# A helical minibinder against translation factor IF-5A

The target is translation initiation factor IF-5A from Encephalitozoon, and the binder is a 63-residue miniprotein.

Target sequence: MEKLRFEETPTSPKDIRSGNYIKIEVNGQMKSAQVLETSSVKNGKHGAAKTTISSKILSTGSNHKGIYTANDSIIVCRPEKVQLKLIDISGTSITFTDSSGSFDSVDVAGRMSSEDVNKIVQTVEGSNSESFDLSLRVLPDFYKLESVRPSSGAGGTAAGG

Starting design: MRELTEEEKKMARRLERFERVYEKLKRSKNVSPEQVEEFRRLLEQIRRQFEELMRRNARRFFQ

Structure prediction before any mutation:
């Protein structure tokens, strides 16, 4: 089930901008990172332009610096901001309905911080609401919680304009 | 009637949520019968968990 997806776009290093989310290789593993700065040096010297990209690895908070040439291709991830109707969390498995009304479950173990999981658990367990509004940013190896709160209104009545 | 434990209250709320979602899924035009049945099986799992919790706690209460 691919209800939690993101877009990946192979991108030239010179087109990477601060704030972009990228996939980088660290010790043989692909990690999601957010770009902090870029700089490019165009030769005066014999050669291909070099682009330096400084980023922060999301899972660890560590800084990374990569040096790339025009022949390199970097995956830019556009995190999909996802709004779900959360029904339940059990351990690290979340159950929700999406905007189409379809139901699904996803295990977020190893892909969401324990602090975010605990926030979801505390919100669900602390409320009598029948569902919860869950907002996530979805990245290749990480789900970032933006918000979770009880849904307003008792079910089927939408506030209409 | 005895007071429910906090764990029992949480499970009761959980079961109620699943029951309400199930009723909405049954009426939805956009949800396949297969998804509705899958959710129904999940609801039954949750119901059995709640019933087992209630039985386990009732045994302790009467000892």

All structures and outcomes here come from computation, not from experiment.

The starting design meets the target with two helices. On helix 1, Lys10 forms a salt bridge with the target's Glu125, Arg14 and Arg17 with its Asp88, and Arg20 and Lys24 with its Glu130. Binder Phe18 and Val21 rest against target Ile87. On helix 2, Gln35, Glu38, Phe39 and Leu42 gather around target Phe103. This design is the first lead, and each variant is built from the current lead and compared with it.

## 1. Lys24Arg and Glu38Tyr

This pair moves predicted binding downward. Arg24 keeps the positive charge but loses the salt bridge to target Glu130, while Tyr38 lies against target Phe103 as the glutamate did. A new hydrogen bond from binder Asn30 to the backbone of target Ser100 apparently does not compensate.

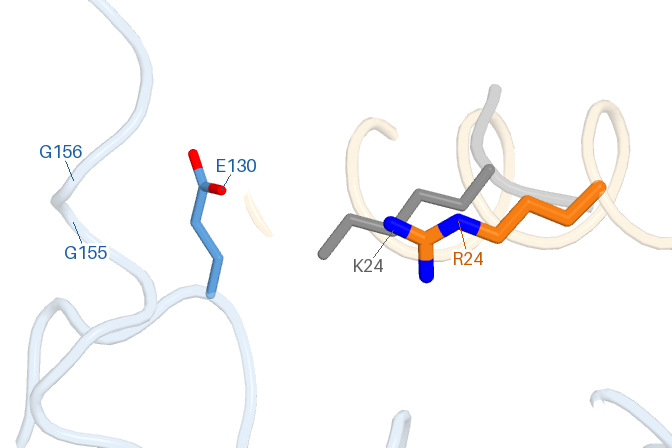
Lys24Arg near target Glu130, with the old side chain gray, the new one orange and target residues blue. Only one of the repeated predictions is pictured each time, with dashes for its possible hydrogen bonds; a bond that most other predictions lack is treated as absent in the text.

## 2. Arg17Ala and Arg20Ala

Put simply, these substitutions are predicted to make the binder hold far less tightly, and it has no reliable placement. Arg17 was bridging to target Asp88 and hydrogen bonding to the Ile87 backbone, while Arg20 paired with Glu130. Alanine can do none of this, though the two losses cannot be weighed separately.

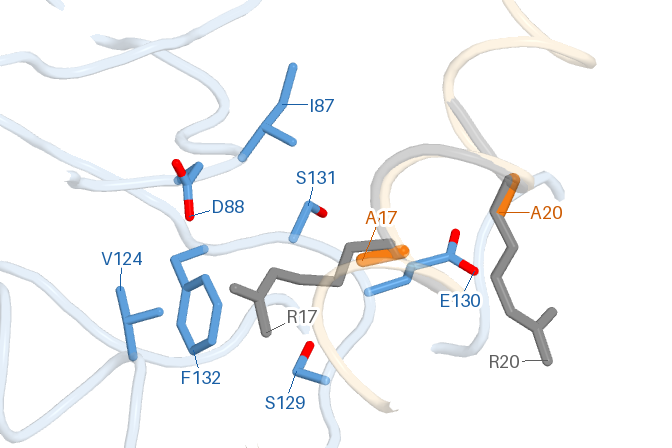
Arg17Ala and Arg20Ala laid onto the earlier pose, near target Ile87, Asp88 and Glu130.

## 3. Lys10Ile and Arg20Phe

In this variant, modelled recognition of the target is better. Both positions give up salt bridges yet stay in contact, Ile10 with target Glu125 and Phe20 with Glu130. Binder Phe39 also gains contact with target Ile87. Exposed salt bridges compete with water, so nonpolar packing may serve as well here. The variant becomes the current lead.

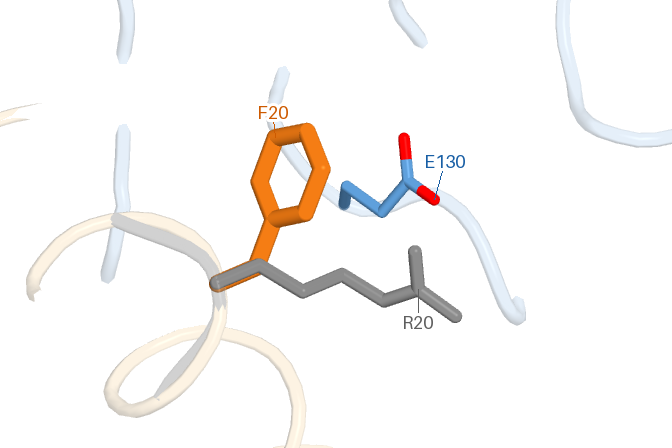
Arg20Phe beside target Glu130.

## 4. Ile10Lys and Gln35Met

Predicted binding goes down with this pair. Lys10 restores the salt bridge to target Glu125, but binder Arg13 loses its hydrogen bond to that residue's backbone. Met35 lies against target Phe103 without glutamine's hydrogen bonds to Ser102 and the Phe103 backbone. The lost bonds plausibly outweigh the recovered charge pair.

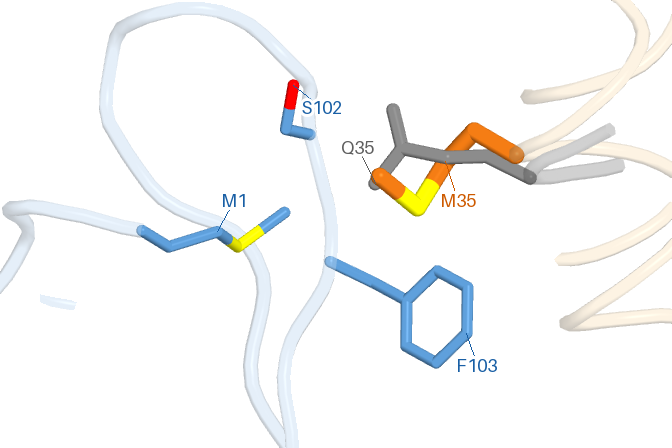
Gln35Met beside target Ser102 and Phe103.

## 5. Arg17His and Asn30Gln

These substitutions are expected to loosen the binder's grip greatly, leaving its position uncertain. Histidine is shorter than arginine and mostly neutral, so it probably cannot engage both target Asp88 and the Ile87 backbone. Asn30, in the binder's loop, only grazed target Ser100, making position 17 the likelier cause.

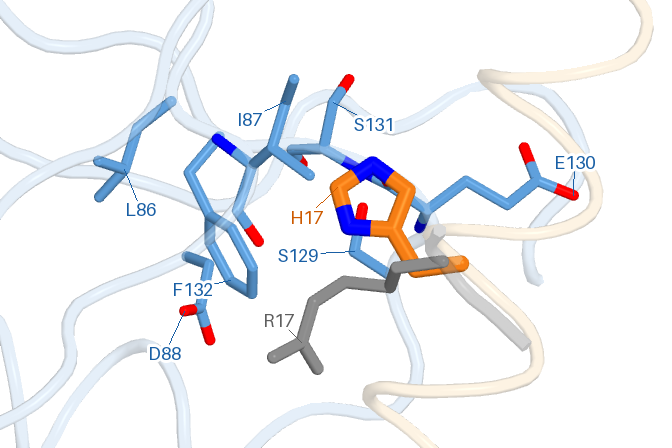
Arg17His laid onto the earlier pose, near target Ile87, Asp88 and Glu130.

## 6. Glu38Gln and Phe39Tyr

Computed recognition is far poorer in this variant. Gln38 retains only marginal contact with target Phe103, while Tyr39 still meets Ile87 and Phe103. These modest shifts do not explain so large a drop, although a hydroxyl may be costly between two nonpolar side chains.

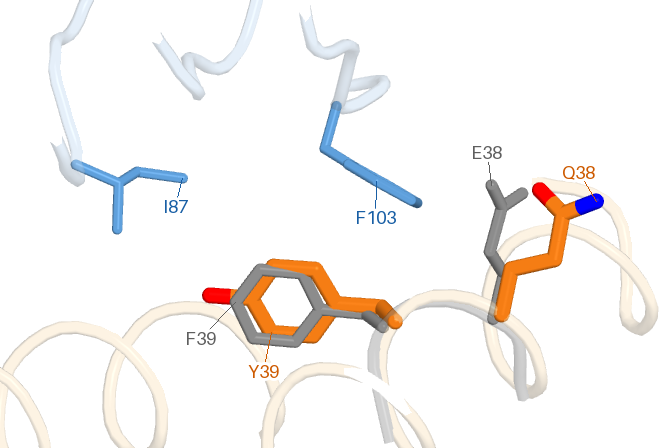
Glu38Gln and Phe39Tyr near target Ile87 and Phe103.

## 7. Ile10Leu and Leu42Met

Here predicted binding moves neither up nor down to any real degree. Leu10 sits against target Glu125 as isoleucine did, and Met42 makes fuller contact with Phe103, which Leu42 only brushes in the current lead. Both swaps preserve nonpolar character and approximate size. Neither is carried forward.

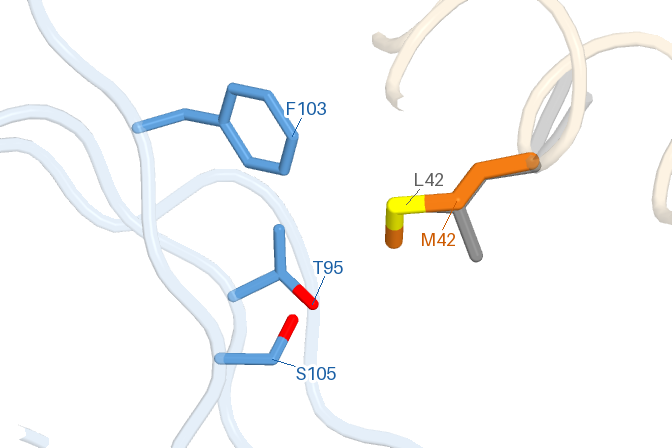
Leu42Met near target Thr95, Phe103 and Ser105.

## 8. Phe18Leu and Phe39Tyr

This pair is predicted to make the binder stick far less tightly, with no dependable binding arrangement. In the current lead, both phenylalanines touch target Ile87, with Phe18 also against Asp88 and Phe39 against Phe103. Shrinking one and adding a hydroxyl to the other may disrupt this nonpolar cluster.

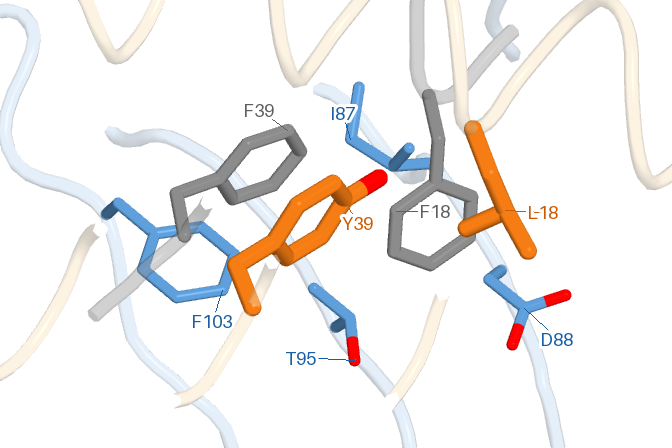
Phe18Leu and Phe39Tyr near target Ile87, Asp88 and Phe103.

## 9. Phe20Ile and Leu42Tyr

In this variant, modelled recognition is much poorer, and the binder cannot be placed with confidence. Isoleucine removes the broad ring that lay against target Glu130, while tyrosine adds bulk at the edge of Phe103. Either lost packing or crowding could be responsible.

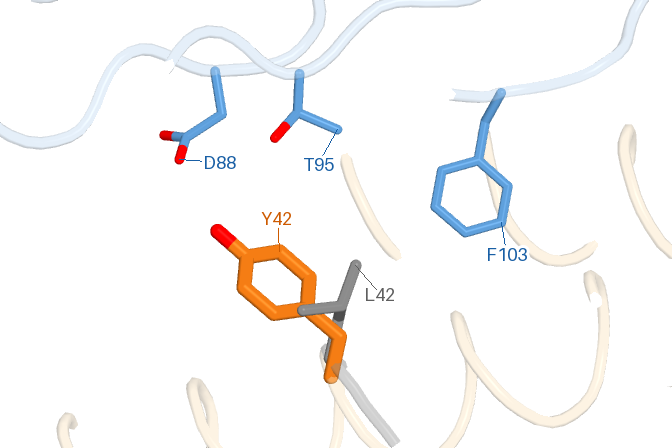
Leu42Tyr laid onto the earlier pose, near target Asp88, Thr95 and Phe103.

## 10. Ile10Arg and Val31Thr

The direction of predicted binding is downward. Arg10 touches target Glu125 but forms no salt bridge, so its charge may bring little return. In the loop, Val31 skimmed target Gly101 and Ser102, whereas Thr31 hydrogen bonds to the Gly101 backbone. The contacts alone do not account for the decline.

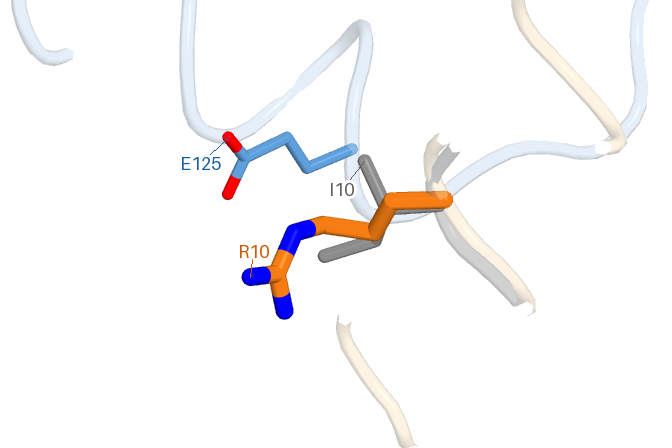
Ile10Arg beside target Glu125.

## 11. Ile10Tyr and Gln35His

Together these are expected to make the binder hold much more weakly. Tyr10 still meets target Glu125, but His35 only grazes Ser102 and Phe103, giving up glutamine's hydrogen bonds. Binder Arg17 also loses its salt bridge to Asp88. Weakened attachment on both helices may explain the size of the drop.

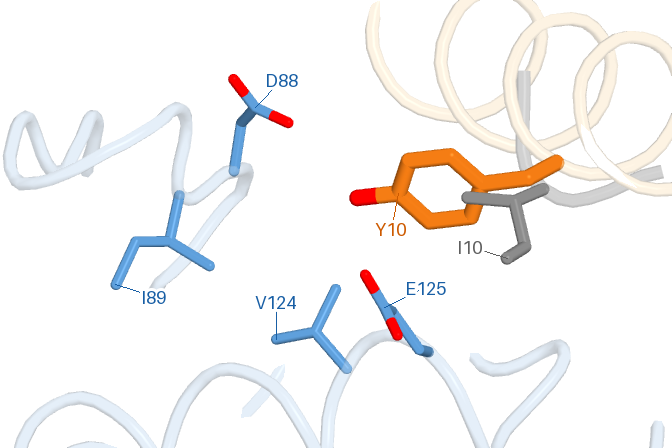
Ile10Tyr near target Asp88, Ile89, Val124 and Glu125.

## 12. Arg14Gln and Phe39Met

Computed recognition is far poorer here, and no trustworthy pose emerges. Neutral glutamine cannot reproduce Arg14's salt bridge to target Asp88, and flexible methionine lacks the flat ring that Phe39 sets against Ile87 and Phe103. Either loss could matter.

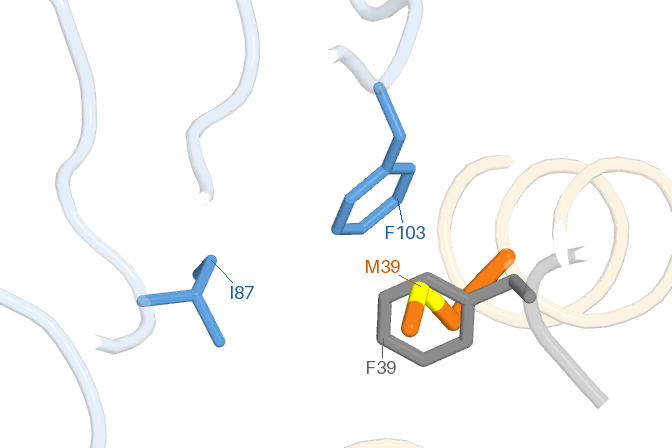
Phe39Met near target Ile87 and Phe103.

## 13. Glu6Lys and Val21Asn

Predicted binding moves upward with this pair. Asn21 keeps valine's contact with target Ile87 and adds a hydrogen bond to the Glu130 backbone, a plausible source of the gain. Position 6 has no stable target contact before or after, although its charge reversal could favor approach to this acidic surface. Both substitutions enter the current lead.

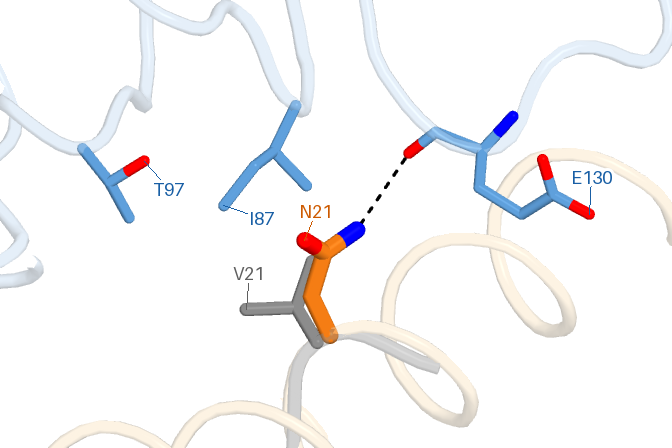
Val21Asn near target Ile87, Thr97 and Glu130.

## 14. Asn21His and Gln35Lys

Put simply, these substitutions are predicted to tighten the binder's hold. His21 preserves the Ile87 contact and the hydrogen bond to the target's Glu130 backbone. Lys35 gives up the bond to Ser102 but keeps the one to the Phe103 backbone. Binder Leu25 gains contact with Ser102 and Phe103, and Arg17 with Phe132, suggesting a closer overall fit. This variant becomes the current lead.

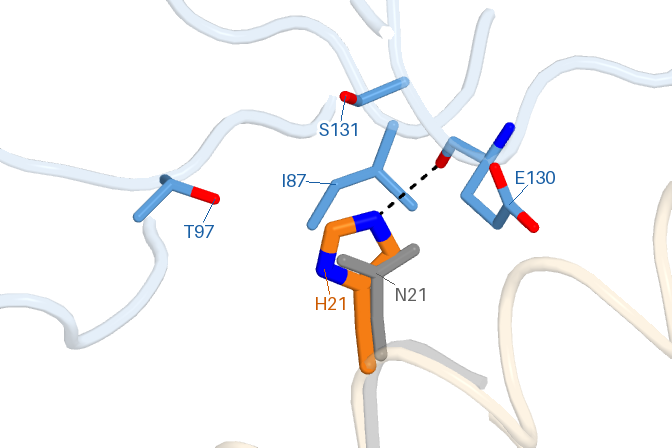
Asn21His near target Ile87, Thr97, Glu130 and Ser131.

## 15. Arg14Asn and Arg17Val

In this variant, modelled recognition is far poorer, and the binder's placement is unresolved. Both salt bridges to target Asp88 are removed. Valine also cannot donate arginine's side-chain hydrogen bond to the Ile87 backbone, and it is probably too short to span Ser129, Glu130 and Phe132.

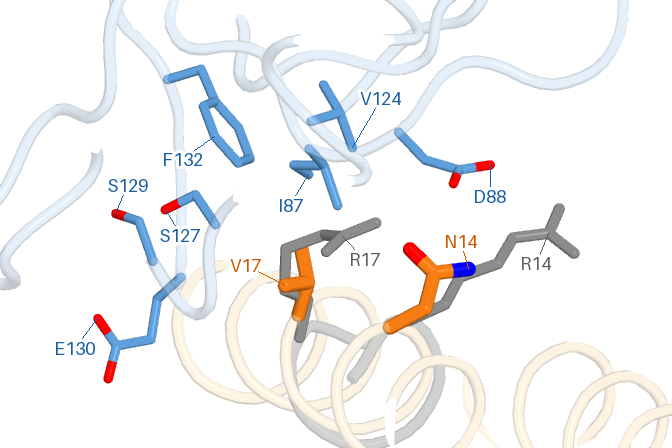
Arg14Asn and Arg17Val laid onto the earlier pose, near target Ile87, Asp88, Glu130 and Phe132.

## 16. Arg17Val and Val31Ser

Predicted binding falls steeply, and the binder adopts a different pose. Val17 leaves the Asp88 site and merely brushes target Pro10. Ser31 has no stable contact, whereas Val31 rested against target Ser102. Arg14 is retained this time, so it apparently cannot hold the original pose against these changes.

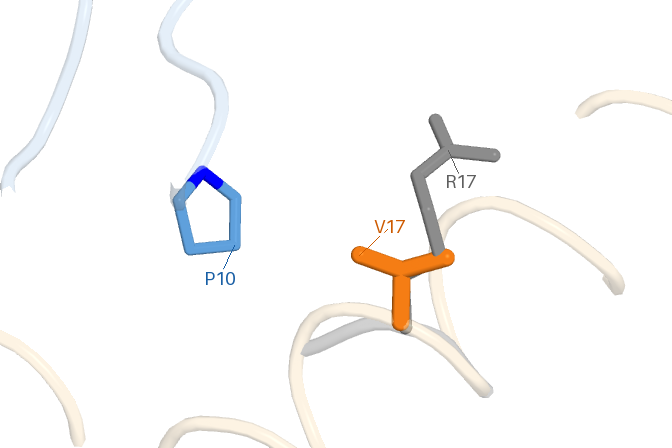
Arg17Val near target Pro10, with the old binder laid onto the new pose.

## 17. Lys35Glu and Glu38Phe

This pair is expected to make the binder stick far less tightly. Glu35 loses the hydrogen bond to the target's Phe103 backbone, and Phe38 scarcely reaches Phe103. Binder Leu25 and Val31 also lose contact with Ser102. A carboxylate cannot donate a hydrogen bond as lysine does, which may contribute to this side of the interface loosening.

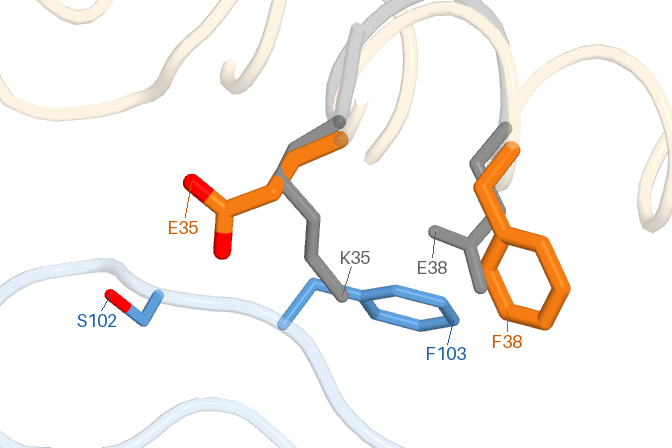
Lys35Glu and Glu38Phe near target Ser102 and Phe103.

## The final design

The best design overall is variant 14, which differs from the start by Glu6Lys, Lys10Ile, Arg20Phe, Val21His and Gln35Lys. Its predicted binding is far better than the starting design's, and its interface is modelled with confidence.

Final sequence: MRELTKEEKIMARRLERFEFHYEKLKRSKNVSPEKVEEFRRLLEQIRRQFEELMRRNARRFFQ

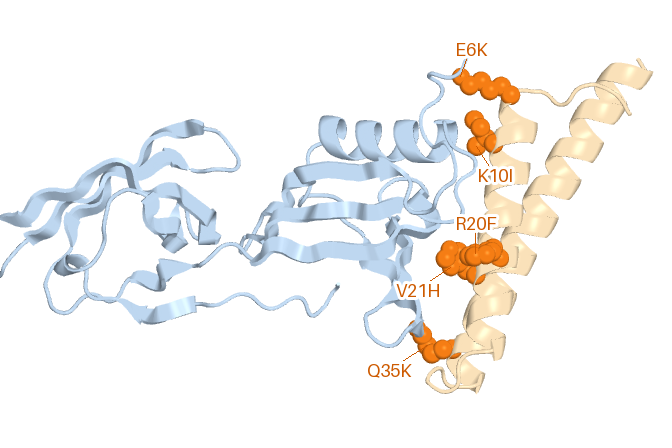
The whole final complex, target pale blue and binder pale orange, with side chains that differ from the start as orange spheres.

## What this target wants from a binder

Because substitutions came in pairs, preferences at single positions remain inferences. The predictions favor arginines at binder positions 14 and 17, facing target Asp88, with Arg17 also bonding to the Ile87 backbone. They favor phenylalanines at 18 and 39 over the nonpolar patch of target Ile87 and Phe103, flanked by Leu25, Glu38 and a leucine or methionine at 42.

The target's backbone offers further holds. Arg13 bonds to it at Glu125, histidine or asparagine at 21 does so at Glu130, and lysine or glutamine at 35 at Phe103. Not every acidic residue needs an opposite charge: isoleucine or leucine at 10 suits Glu125, and phenylalanine at 20 suits Glu130.

The predictions argue against shortening or neutralizing Arg14 and Arg17, replacing Phe39 even with tyrosine, and placing side chains at 35 that lose the backbone hydrogen bond. Variants with an aromatic ring at 38 or 42 also fare worse.